# Side-chain edits in a minibinder against UPF0102 protein BHW58_06005

The target is the UPF0102 protein BHW58_06005 from Alphaproteobacteria, and the sequence used may be one domain of it. Its site combines a helical face, rich in aromatic residues, leucines and arginines, with neighbouring strands and loops.

Target sequence: MKADAKGHWAEFLARLLFRLKGYRIVAVNYVTGRGTNAGEVDFVACRQNVIVFVEVKQRSSLEKAAYAVKSRQQRRIWRAAEAFLQKHPQYAAFDVRFDAVTVCLPFKIRHLPDAFRF

Starting design, a 94-residue minibinder: SVNISKKDAKQSAKEFSDYAKKYPLSVNGLGAFIAVLEIIAKMAKNRNKRKYKALMKLIKKSKKILKASGKMVSKKDLLDLAKFFAKTMKKIAN

All structures and outcomes here are computed predictions, so real binding may differ.

In the starting design, binder helix 1 runs along target His8, Trp9, Phe12, Arg15 and Arg19. Binder helix 2 covers target Leu13, Leu16, Leu17 and Leu20 and reaches Leu105 and Ile109, while binder helix 4 adds further hydrophobic contacts. Each trial makes one edit to the template, meaning the best design so far, and is ranked against it.

## Helix 1 and the ends of the site

Trial 1 makes the edit E15D in helix 1, and the design ranks level with the template. Binder Glu15 lies against target Phe12 and forms salt bridges with target Arg15 and Arg19. Aspartate, one methylene shorter, keeps the Phe12 contact and the Arg19 bridge but loses Arg15, and binder Pro24 leaves target Ala5. The Arg15 bridge appears dispensable while the other interactions hold. Glu15 stays.

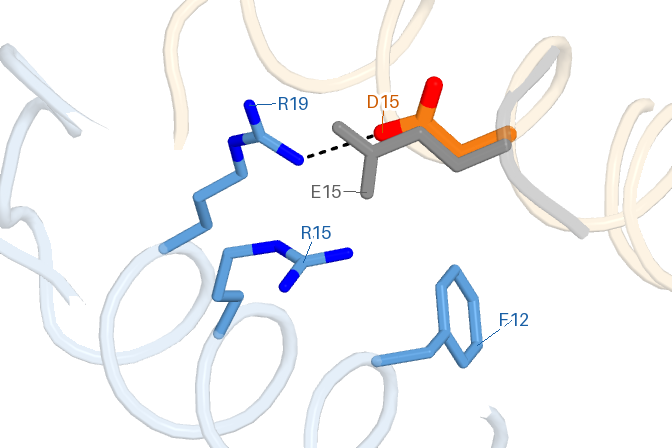
E15D beside target Phe12, Arg15 and Arg19, with the old side chain in gray, the new one in orange and target residues in blue. Each close-up shows one of several predicted models, with close polar atoms joined by dashes; some don't hold up in repeat predictions, and the text doesn't count them.

Trial 2, N3R in the N-terminal loop, leaves the ranking essentially unchanged. Binder Asn3 hydrogen-bonds to target Leu20 and Gly22, backbone to backbone, and arginine does the same. These bonds need no particular side chain, which probably explains the tolerance. Binder Ile40 also gains contact with target Leu17, but the edit is not kept.

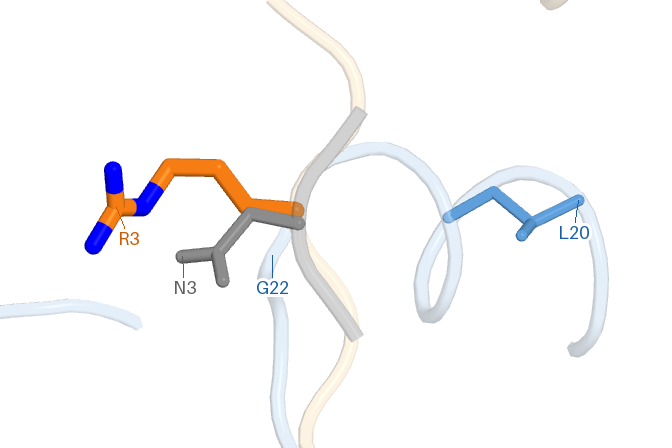
N3R with target Leu20 and Gly22.

Trial 3 places N28Q in helix 2 and ranks about the same as the template. Binder Asn28 rests on target Leu105, and the longer glutamine also reaches target Pro106. The added contact with this loop brings no evident benefit, so Asn28 remains.

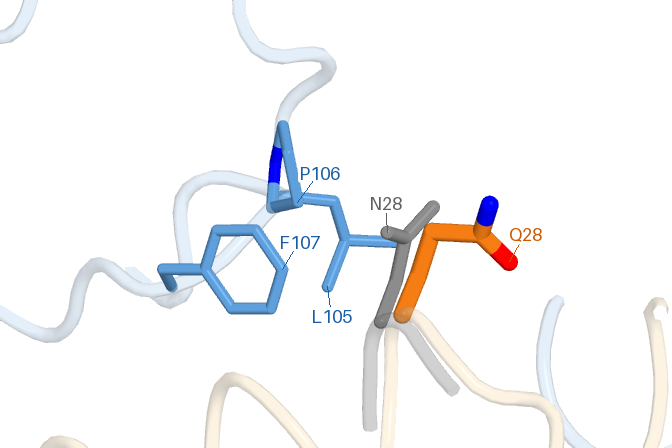
N28Q near target Leu105, Pro106 and Phe107.

## Around target Trp9 and Phe12

Trial 4 introduces F16R in helix 1, and the design ranks lower. Binder Phe16 sits against target Trp9 and Phe12, and arginine still touches both. Elsewhere, binder Tyr23 gains target Trp9 and binder Ile40 gains target Leu17, while binder Pro24 loses target Ala5. The likely cost is chemical: a flexible, charged side chain is expensive to bury where a nonpolar ring fits. The template keeps Phe16.

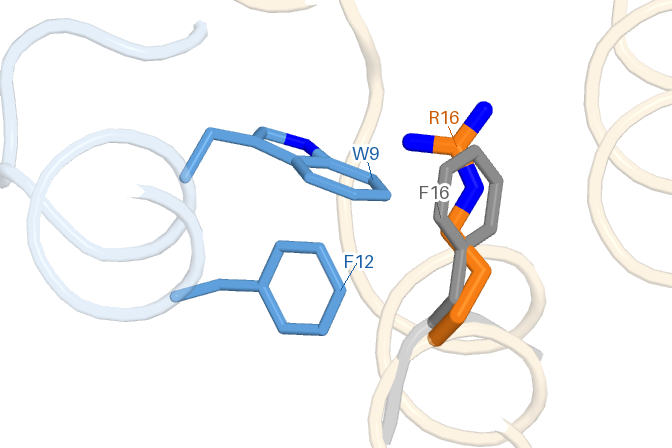
F16R with target Trp9 and Phe12.

In trial 5, L25F in the loop after helix 1 makes no clear difference to the ranking. Both leucine and phenylalanine lean on target Trp9. The ring finds no new partner, and binder Pro24 again loses target Ala5. Leu25 is retained.

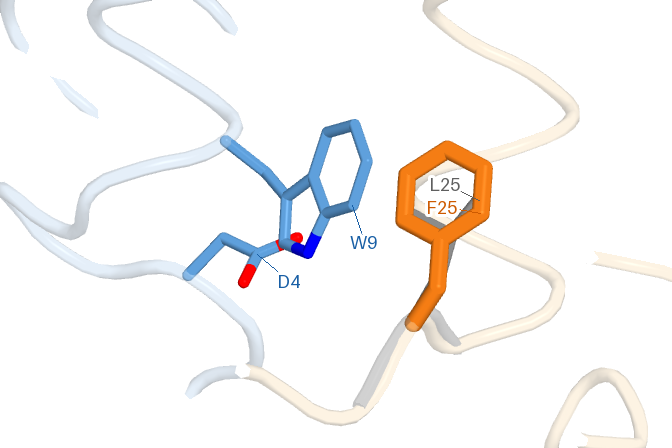
L25F near target Asp4 and Trp9.

## Target Arg19 and the adjoining strand

Trial 6 makes D8E in helix 1, and the design ranks higher. Binder Asp8 touches target Arg19 without forming a salt bridge. Glutamate forms that bridge, also contacts target Arg24, and hydrogen-bonds to the backbone of target Ile25. Because the charge is unchanged, the gain probably comes from reach, with the extra methylene bringing the carboxylate within range of its partners. D8E enters the template.

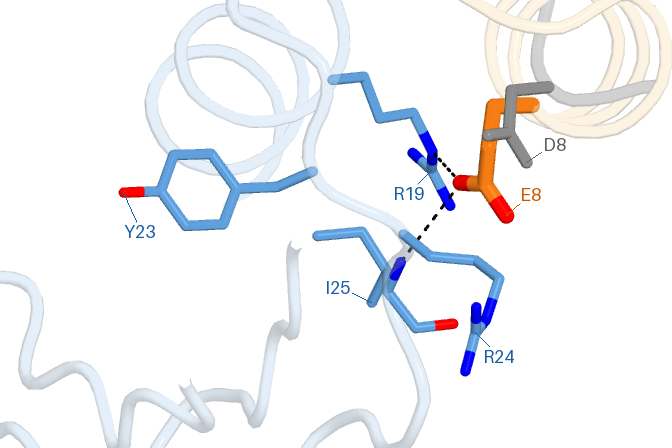
D8E with target Arg19, Tyr23, Arg24 and Ile25.

## The hydrophobic face of the target helix

Trial 7, I39V in helix 2, ranks on a par with the new template. Binder Ile39 only grazes target Leu17 and Ile109, and the smaller valine makes no consistent contact with the target. There seems to be little to lose here, and the edit is set aside.

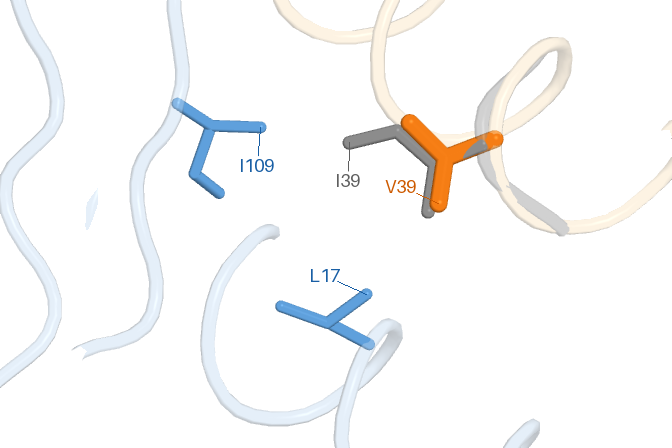
I39V near target Leu17 and Ile109.

With L78I in helix 4, trial 8 ranks neither higher nor lower. Binder Leu78 lies against target Trp9, whereas isoleucine, which branches nearer the backbone, only brushes it. Binder Phe16 and Leu25 also cover this tryptophan, which may make the loss tolerable. Leu78 stays.

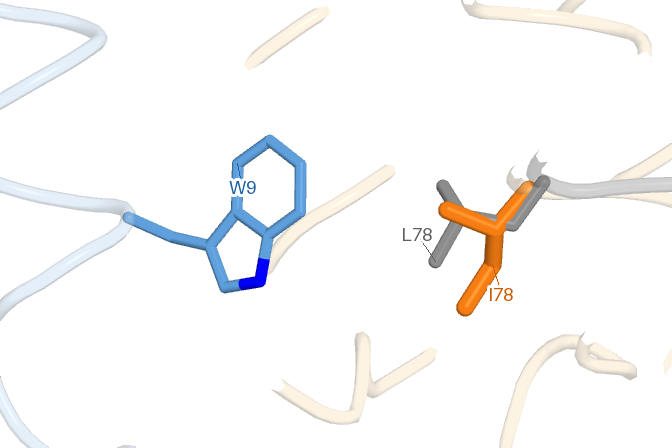
L78I beside target Trp9.

Trial 9 tests F16Y in helix 1, and the ranking holds steady. Tyrosine preserves the contacts with target Trp9 and Phe12. Binder Ala20 now also touches Trp9, the backbone of binder Tyr23 hydrogen-bonds to it, and binder Phe33 reaches Phe12, all without clear benefit. Taken with F16R, this suggests that the position favors an aromatic ring over a charge and tolerates a hydroxyl. Phe16 remains.

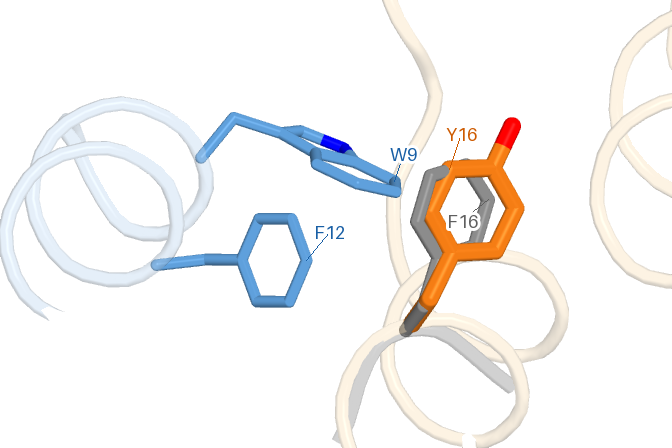
F16Y with target Trp9 and Phe12.

## The target segment from Val103 to Lys108

Trial 10 introduces A32H in helix 2, and the design ranks higher. Binder Ala32 scarcely reaches target Leu13, Val103 and Phe107. Histidine settles against target Val103, Phe107 and Lys108 and hydrogen-bonds to the backbone of target Cys104 and Lys108. Its flat ring can both donate and accept hydrogen bonds, which plausibly suits a patch that mixes nonpolar side chains with available backbone groups.

Other contacts shift too. Binder Tyr19 gives up target Phe12 and Arg15 for a hydrogen bond to the backbone of target Ala5, a residue that binder Tyr23 now touches. The backbone hydrogen bond to target Trp9 passes from binder Pro24 to Gly29. A32H joins D8E in the template.

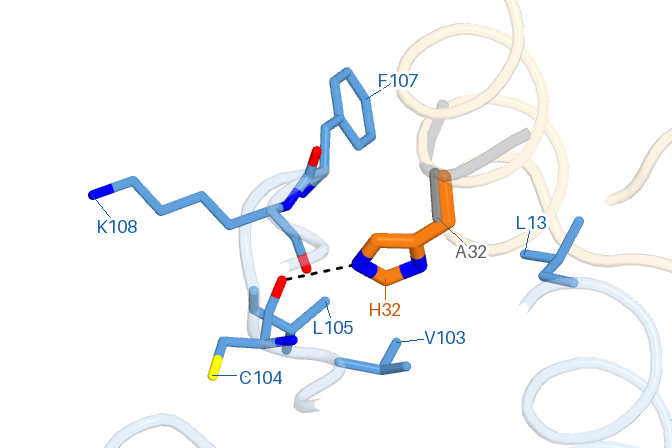
A32H with target Leu13, Val103, Cys104, Leu105, Phe107 and Lys108.

## Binder helices 2 and 4

Trial 11, F85L in helix 4, ranks much like the template. Binder Phe85 rests on target Phe12 and Leu16, while leucine has no lasting contact with the target. Binder helices 1 and 2 still cover those residues, which may be why the loss matters little. The edit is not carried forward.

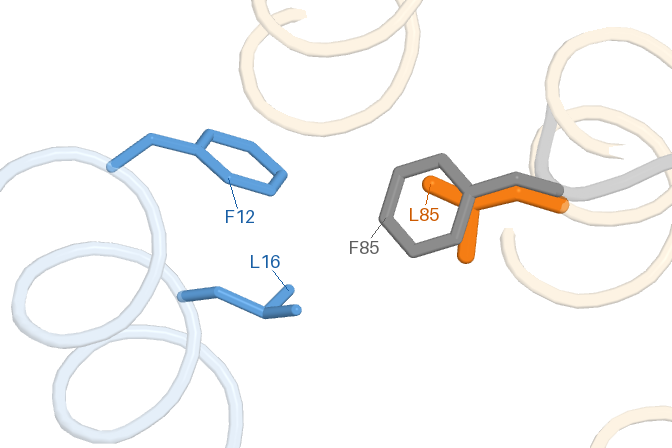
F85L near target Phe12 and Leu16.

Trial 12 makes I40G in helix 2, with no appreciable change in rank. Binder Ile40 contacts target Leu17 and Leu20, but glycine only skims Leu20, and binder Ile4 and Met89 lose that residue. New contacts from binder Ile39 to target Leu17 and from binder Phe33 to target Phe12 may compensate, though they do not fully explain the tolerance. Ile40 is retained.

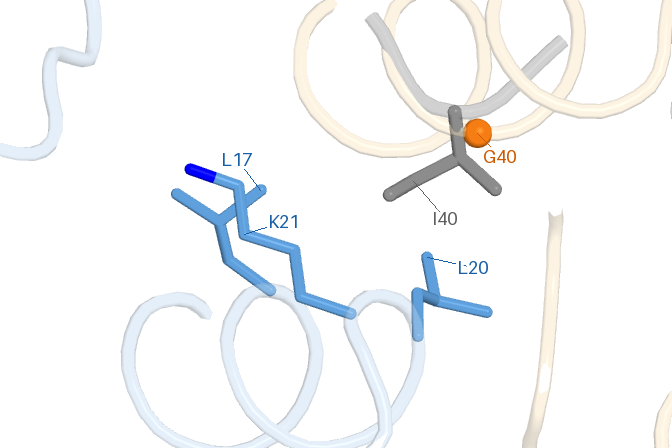
I40G near target Leu17, Leu20 and Lys21.

In trial 13, H32G in helix 2 ranks lower than the template. Glycine loses the histidine's packing and hydrogen bonds, leaving only faint contact with target Leu13 and Phe107. Binder Tyr19 returns to its earlier partners, the hydrogen bond to target Trp9 moves back from binder Gly29 to Pro24, and binder Phe33 loses Trp9. This near reversal of trial 10 supports the inference that histidine anchors an arrangement that alanine and glycine cannot. His32 stays.

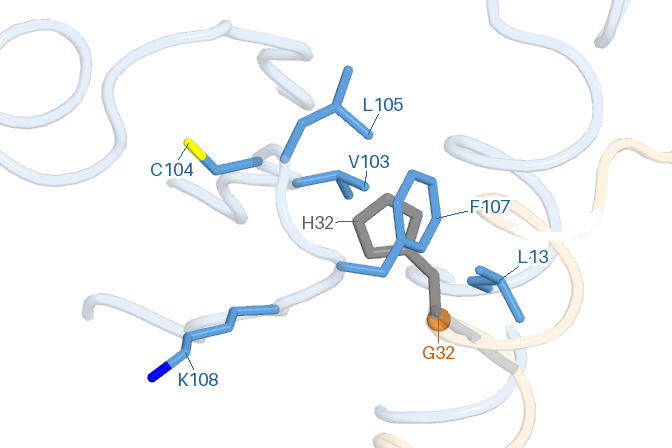
H32G with target Leu13, Val103, Cys104, Leu105, Phe107 and Lys108.

Trial 14 places L30H in helix 2, and the design ranks about equal to the template. Leucine and histidine alike make only glancing contact with target Trp9. Unlike binder position 32, this position apparently offers histidine no target partners for hydrogen bonding. The template is unchanged.

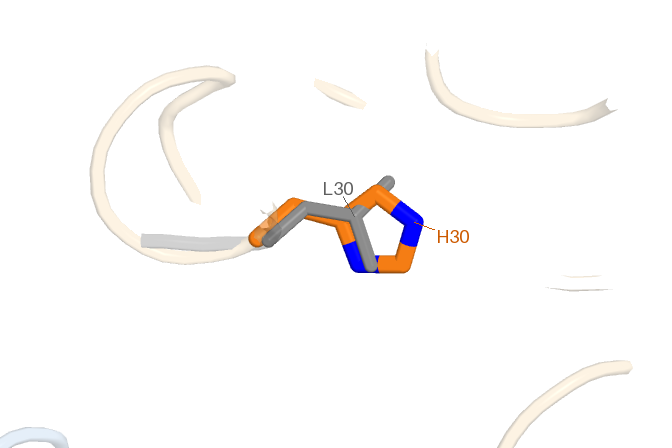
L30H, with no target residue near enough to be drawn.

## Helix 1 opposite the target arginines

Trial 15, Q11R in helix 1, leaves the rank roughly where it is. Binder Gln11 lies against target Arg19, whereas arginine makes only marginal contact with target Arg19 and Ile25. A positive charge might be unwelcome beside this basic patch, but the side chain may stay far enough away to avoid a penalty. Gln11 remains.

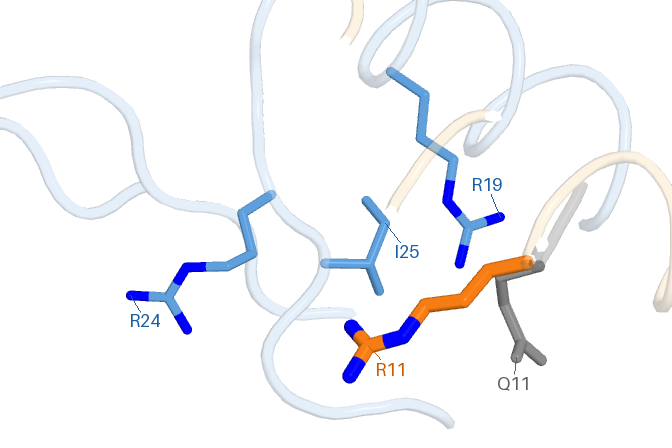
Q11R near target Arg19, Arg24 and Ile25.

Trial 16 makes E15A in helix 1, and the design ranks far lower. Binder Glu15 contacts target Phe12 and bridges target Arg15 and Arg19. With alanine, the binder cannot be placed reliably on the target, so its contacts are unknown. Since aspartate is tolerated here in the earlier template, loss of the carboxylate is the likeliest cause, although reduced packing may contribute. Glu15 is kept.

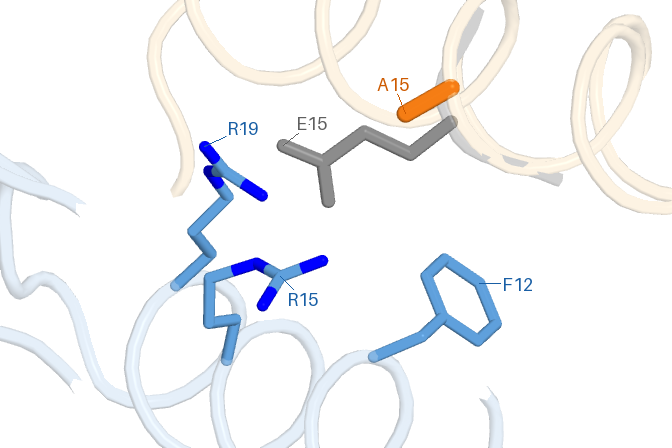
E15A laid onto the template's pose, with target Phe12, Arg15 and Arg19.

## The whole interface

The best design overall carries D8E and A32H. It ranks far higher than the starting design, and its interface is predicted with confidence.

Final sequence: SVNISKKEAKQSAKEFSDYAKKYPLSVNGLGHFIAVLEIIAKMAKNRNKRKYKALMKLIKKSKKILKASGKMVSKKDLLDLAKFFAKTMKKIAN

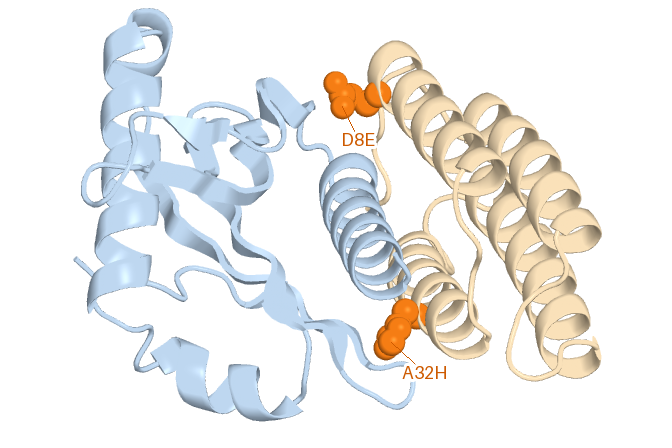
The final complex, with the target in pale blue, the binder in pale orange and the side chains changed by D8E and A32H as orange spheres.

The predictions favor acidic side chains on binder helix 1, facing the target's arginines. Position 15 accepts glutamate or aspartate, while position 8 does better with glutamate, which reaches target Arg19 and the Ile25 backbone. At binder position 16 they favor phenylalanine or tyrosine against target Trp9 and Phe12. At binder position 32 they favor histidine, which both packs and hydrogen-bonds along the target segment from Val103 to Lys108.

Binder Phe33 and Val36 cover the target's leucines in the model, but no trial tests them. The surrounding hydrophobic positions 25, 39, 40, 78 and 85 each tolerate the single edit tried, which does not show that they can all change together. The changes to avoid are removing the acid at binder position 15, putting arginine in place of the ring at 16, and shrinking 32 to glycine or alanine.